Q: What chemical problem does this site pose for a binder?

A: The target, an N-acetyltransferase from Enterobacterales, presents acidic and basic side chains interspersed with nonpolar and aromatic ones. A binder has to cover the greasy patches while leaving each charge either a partner or access to water.

Q: The target's sequence is: MLPEYIFVNSVPSVEDFCRLRYIAGLKERPLSVAKIALSRSCYGVYVINKAQIVIGMGRIVGDGALNFEIVDVAVDPAYQRQGIGREIMCRLKSWLEEQAKDSFVSLIATVPEFYKEFGFRSIPSPCEGMFLVW

The starting design, a 92-residue minibinder, is: QRASTTITKRELLRYIESHPYLWVRRLEEEGNEEAAREAERFRREFRDVIASFSDDLDRVVDGGGLAREIRELYRRNDYRAFLRLVADFLNQ

How are changes to it judged?

A: Each step modifies the best design so far, called the reference, and is compared with it. All structures and binding outcomes here are computational estimates, and none has been measured.

Q: What happens with R14Y/F46E?

A: R14, on the binder's first helix, forms a salt bridge with target D76 and rests against target A78. F46, on its second helix, has no stable target contact. The pair is predicted to be strongly deleterious, and no reliable bound arrangement emerges. Losing the charge pair could be responsible, as could putting a charge where phenylalanine may support the fold.

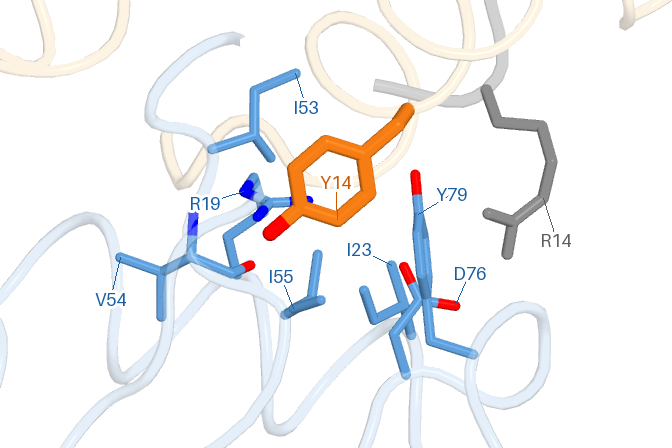
R14Y overlaid on the reference pose, with the old side chain gray, the new one orange and target residues, including D76 and Y79, blue. Here and below, any dashes link polar atoms that lie close in one sampled model; only those that persist from model to model count as bonds in the text.

Q: And E11Q/Y21W?

A: Both sit on the binder's first helix, where E11 hydrogen-bonds to target Y79 and Y21 lies against target C18, Y22 and E28. Predicted affinity decreases sharply. The variant cannot be placed with confidence, so contacts cannot tell us whether the lost charge or the larger ring matters.

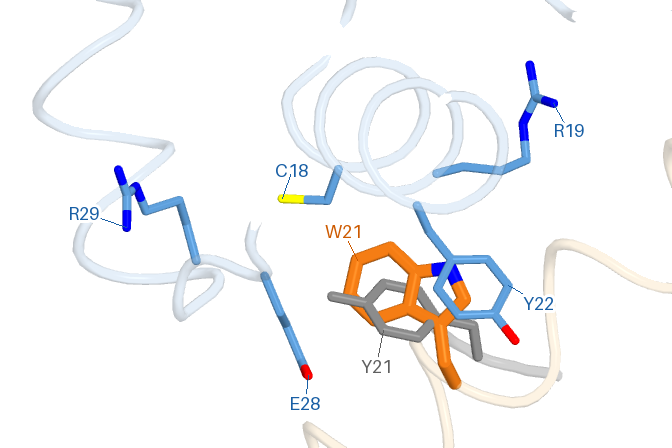
Y21W beside target C18, Y22 and E28.

Q: What about E11A/Y21W?

A: The same hydrogen bond and ring contacts are at stake. This too is a much poorer predicted binder, with no dependable pose. Alanine cannot hydrogen-bond to target Y79, but both steps combine loss of the glutamate with tryptophan, so neither separates the effects.

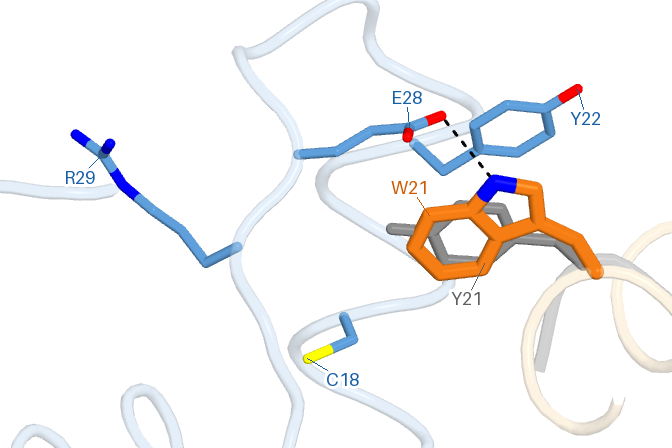
Y21W with target C18, Y22, E28 and R29.

Q: How does H19D/R26M fare?

A: On the binder's first helix, H19 only grazes target R19, and R26 grazes target L31. The step is computed to be highly unfavorable and leaves the binding mode uncertain. Such faint starting contacts do not explain so large a loss.

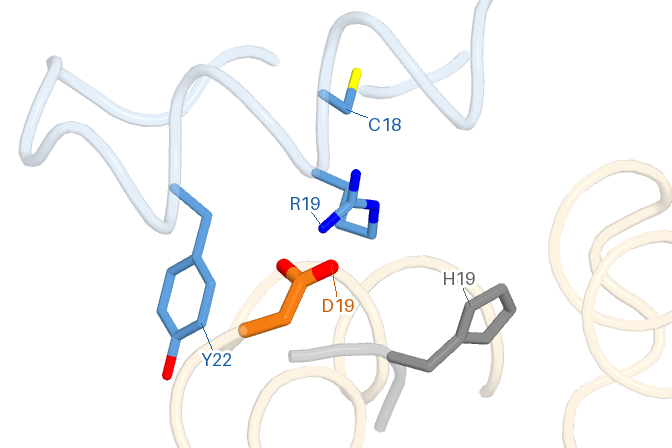
H19D overlaid on the reference pose near target C18, R19 and Y22.

Q: What does S18A/R71N do?

A: Binder S18 lies against target R19 and hydrogen-bonds to it, while R71, on the third helix, brushes target Q52. Predicted affinity decreases. A18 keeps the packing without the hydrogen bond, and N71 skims target S13, E15 and D16. Binder Y21 gains a hydrogen bond to the backbone of target C18, but binder L22 and E29 lose packing. The missing hydroxyl is a plausible cause, though it is not isolated.

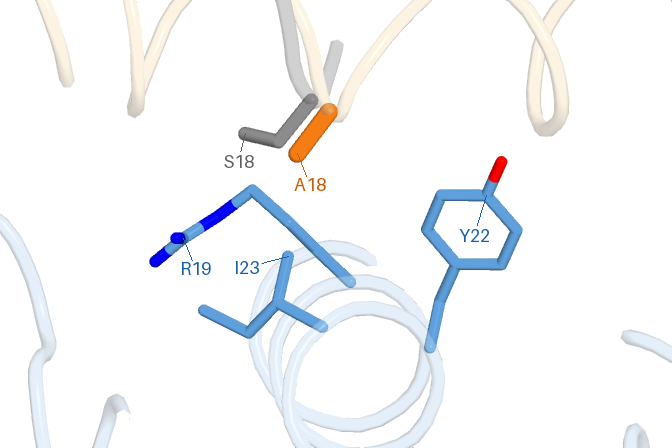
S18A with target R19, Y22 and I23.

Q: And Y15F/R71A?

A: Binder Y15 leans on target R19 and I53, and R71 has that light touch on target Q52. The combination is predicted to be severely deleterious, with no trustworthy pose. Phenylalanine keeps the ring, so the tyrosine hydroxyl, the arginine or both may contribute more than their contacts suggest.

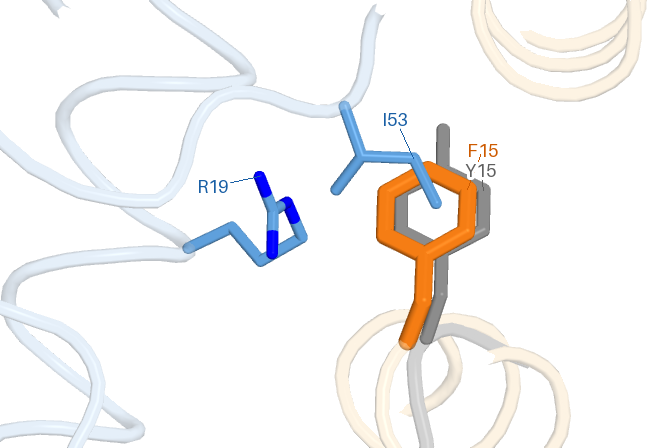
Y15F beside target R19 and I53.

Q: What comes of E11S/L22M?

A: Binder E11 has its hydrogen bond to target Y79, and L22 sits against target E15 and R19. The result is a poorer predicted binder. S11 still hydrogen-bonds to target Y79 and packs against it, and M22 adds target C18 to leucine's contacts. However, binder R14, Y21 and R25 lose packing on target A78, C18 and L31 respectively, suggesting that the helix sits less snugly.

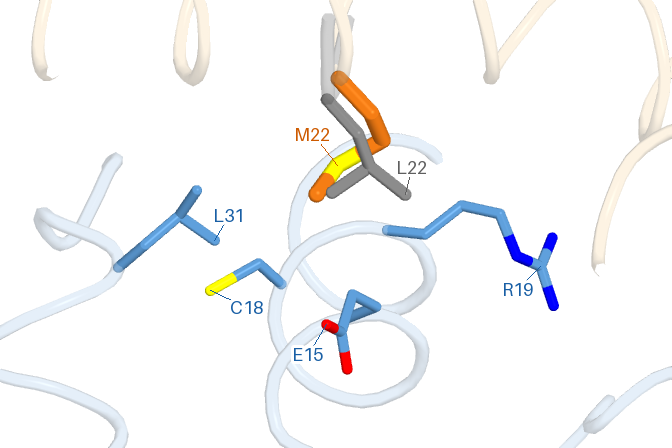
L22M among target E15, C18, R19 and L31.

Q: What about Y21W/G63A?

A: Binder Y21 lies against target C18, Y22 and E28, while G63, in a loop, just reaches target A51. Predicted affinity increases, and this becomes the reference. W21 and A63 keep the same partners. Binder H19 now packs against target R19, and binder R26 gains a salt bridge to target E15 and contact with target L31, although binder I7, R14 and R25 lose some packing.

The broader indole may seat the helix better, or alanine may stiffen the loop. Since tryptophan is accommodated here, suspicion for its earlier pairings shifts toward the loss of binder E11.

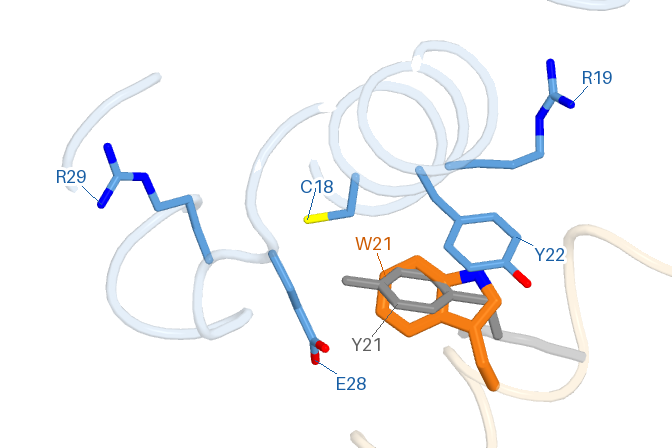
Y21W with target C18, R19, Y22 and E28.

Q: From there, what does T6W/W21M do?

A: T6, on a binder strand, makes a backbone hydrogen bond with target K50, and W21 covers target C18, Y22 and E28. The step is computed to be very unfavorable. W6 has no lasting contact, and M21 retains only target Y22. Binder R26 loses its links to target E15 and L31, and binder R25 its packing on target E28. A flexible methionine probably replaces a flat ring poorly, though T6W may contribute.

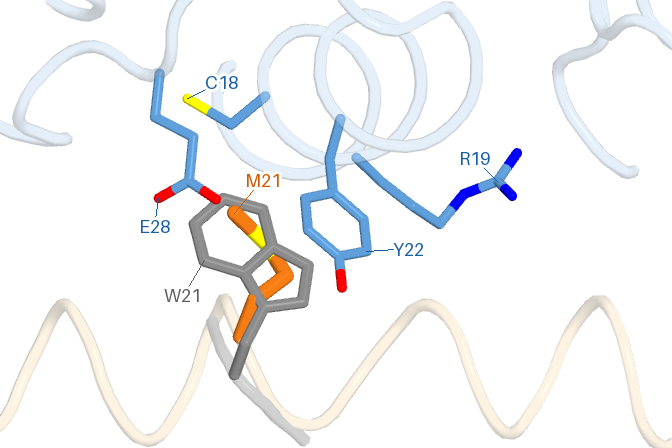
W21M with target C18, R19, Y22 and E28.

Q: And R25L/Y74K?

A: Binder R25 forms a salt bridge with target E28, and Y74, on the third helix, rests on target E15. Predicted affinity decreases greatly, and the complex cannot be modelled confidently. Leucine cannot make the salt bridge, and lysine, despite complementing glutamate's charge, lacks tyrosine's flat face. Either could matter.

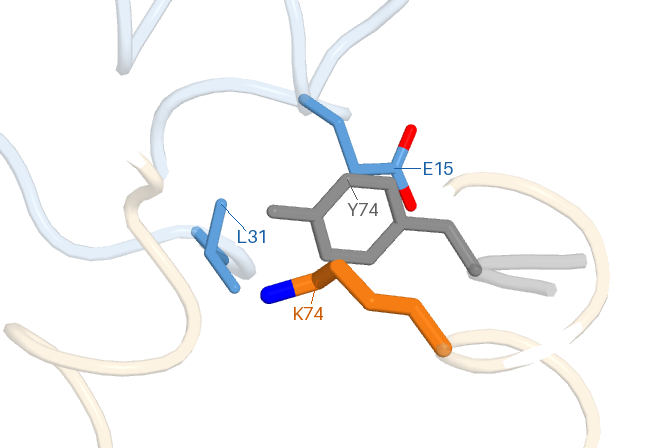
Y74K near target E15 and L31.

Q: How does T5A/E17Q fare?

A: T5, in a binder loop, brushes target K50 and A51, while E17, on the first helix, has no consistent contact. The pair is predicted to be beneficial, so both changes join Y21W/G63A in the reference. A5 settles against target A51, and Q17 still has no partner. A small methyl group may allow a closer approach, or removing a negative charge may suit a site with several acidic residues.

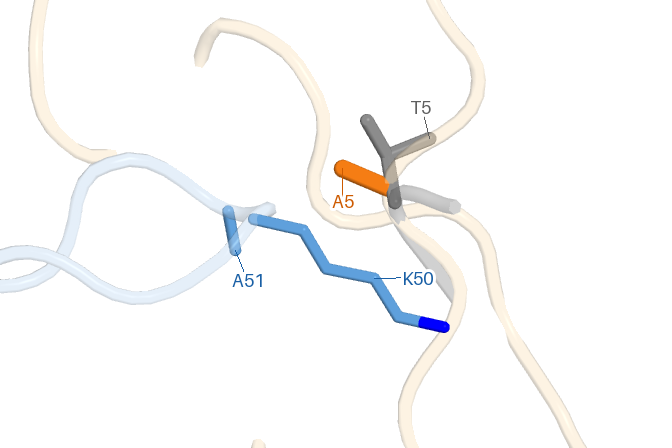
T5A beside target K50 and A51.

Q: What happens with R10E/E11Q?

A: In this reference, neither first-helix residue contacts the target steadily, even E11. The variant is a far poorer predicted binder and has no reliable pose. Direct contacts do not explain this, though reversing one charge and removing its neighbor might disturb the binder's own electrostatics.

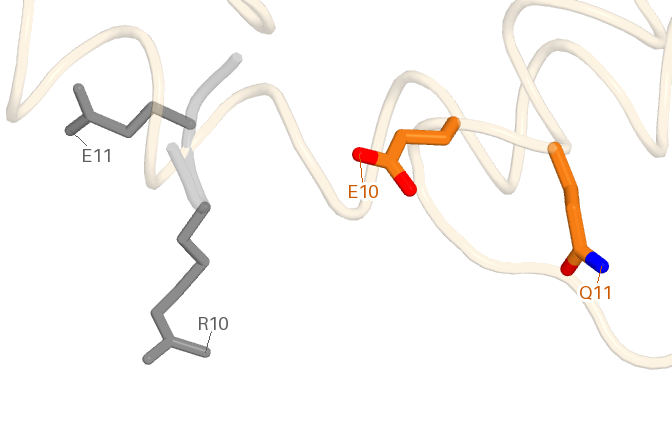
R10E/E11Q overlaid on the reference pose, with no target residue close enough to draw.

Q: And E33P/L57P?

A: Binder E33, in the second helix, and L57, in a loop, both lack stable target contacts. The step is predicted to be neutral, and the reference stays as it is. Neither proline engages the target, although binder E29 picks up contact with target L31. The backbone apparently tolerates proline's rigidity at both places.

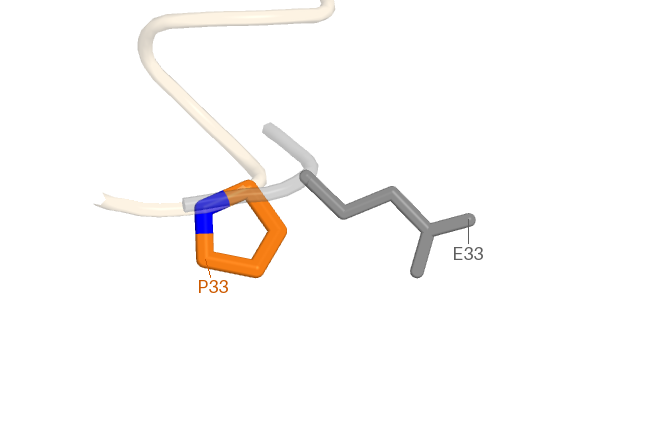
E33P with the earlier binder overlaid on the new pose and no target residue close enough to draw.

Q: What does E11Q/H19M do?

A: Binder E11 has no steady partner, while H19 packs against target R19. This is computed to be unfavorable. Q11 hydrogen-bonds to the backbone of target A78 and touches target Y79, but M19 hardly reaches target R19. Other contacts rearrange: binder R14 gains a hydrogen bond to the backbone of target I23, binder L22 trades target R19 for E15, and binder R26 loses its salt bridge. The new contacts seem not to repay the lost ones.

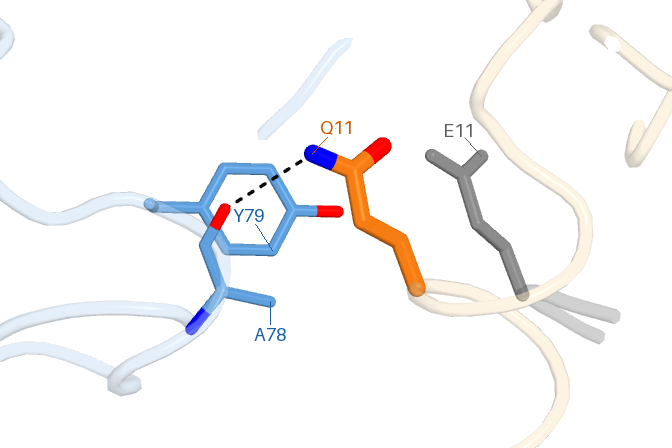
E11Q beside target A78 and Y79.

Q: What about E11Q/D56N?

A: Neither binder E11 nor the loop residue D56 holds a target contact. Predicted affinity decreases steeply. Q11 only skims target Y79, and N56 has no partner, so the contacts offer little explanation for the cost of turning these two acids into amides.

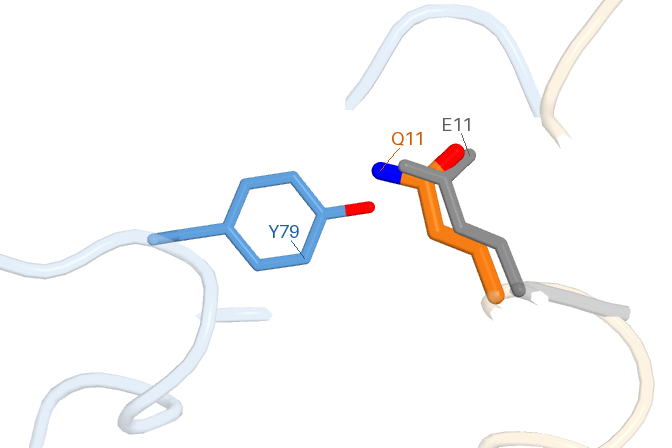
E11Q near target Y79.

Q: And E11Q/R76Q?

A: Like E11, binder R76, on the third helix, has no persistent target contact. The pair is predicted to be strongly deleterious. Q11 grazes target Y79 and Q76 remains unengaged. Binder L22 gains packing on target E15, while binder R25 loses packing on target E28. Net charge is unchanged, and the recurring losses hint at a specific role for binder E11, although it is never changed alone.

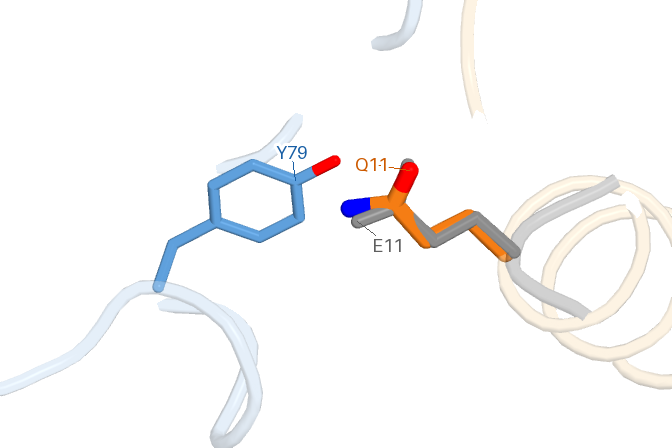
E11Q shown with target Y79.

Q: How does R14Y/I50K fare?

A: Binder R14 pairs with target D76, and I50, on the second helix, has no regular target contact. This is a much poorer predicted binder, without a dependable pose. As with R14Y/F46E, the lost salt bridge is a reasonable suspect, but the accompanying change again puts a charge in place of a nonpolar residue that may stabilize the fold.

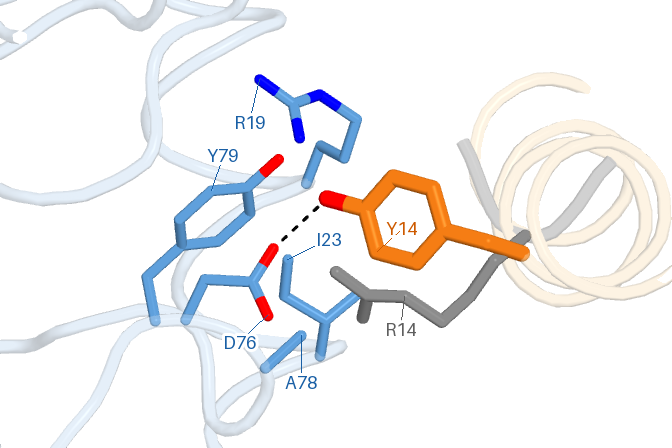
R14Y with target R19, I23, D76, A78 and Y79.

Q: What comes of T6D/Y74K?

A: Binder T6 now only brushes target K50, and Y74 rests on target E15. The step is computed to be highly unfavorable, and no convincing bound arrangement appears. Each new charge looks complementary to its target neighbor, yet exposed ion pairs often gain little over hydration. Both steps containing Y74K fare badly, which suggests, without isolating it, that the ring is useful.

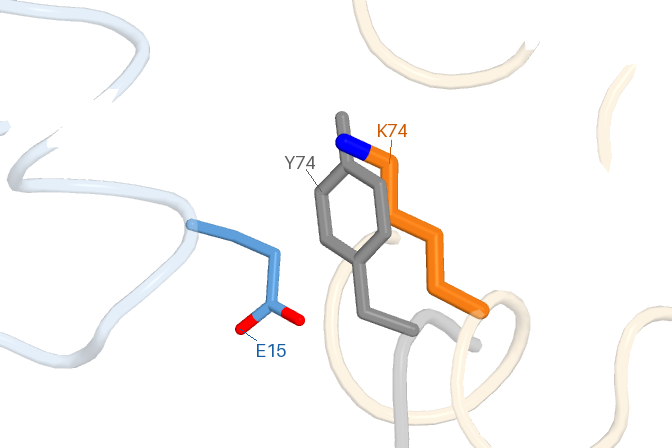
Y74K overlaid on the reference pose near target E15.

Q: Which design comes out best overall?

A: The one carrying T5A/E17Q/Y21W/G63A, a far better predicted binder than the start, with a confidently modelled interface. Its sequence is: QRASATITKRELLRYIQSHPWLWVRRLEEEGNEEAAREAERFRREFRDVIASFSDDLDRVVDAGGLAREIRELYRRNDYRAFLRLVADFLNQ

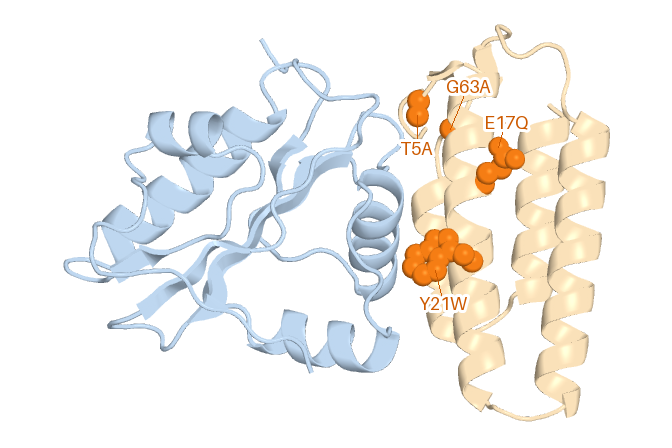
The whole final complex, with the target pale blue, the binder pale orange and the side chains of T5A/E17Q/Y21W/G63A as orange spheres.

Q: So what does this target want from a binder?

A: The predictions favor a helix that combines broad packing surfaces with well-placed arginines. A large aromatic at binder position 21 covers target C18, Y22 and E28. Binder Y15, S18, H19 and L22 surround target R19, supplying rings and an aliphatic side chain for packing and a small hydroxyl for hydrogen bonding. Binder R14, R25 and R26 pair with target D76, E28 and E15 respectively.

From the third helix, binder R71 pairs with target D16, the Y74 ring lies on target E15, and the small A67 fits against target Q52 and I53. Alanines at binder positions 5 and 63, near target A51, and a neutral glutamine at binder position 17 belong to the favored design, though their separate contributions are unknown.

The predictions disfavor combinations that remove those arginines, replace the interface rings with flexible chains, strip the hydroxyls from binder Y15 or S18, or put charges at binder F46 or I50. They also favor keeping binder E11: it has no steady contact in the final model, yet every step that replaces it lowers predicted affinity.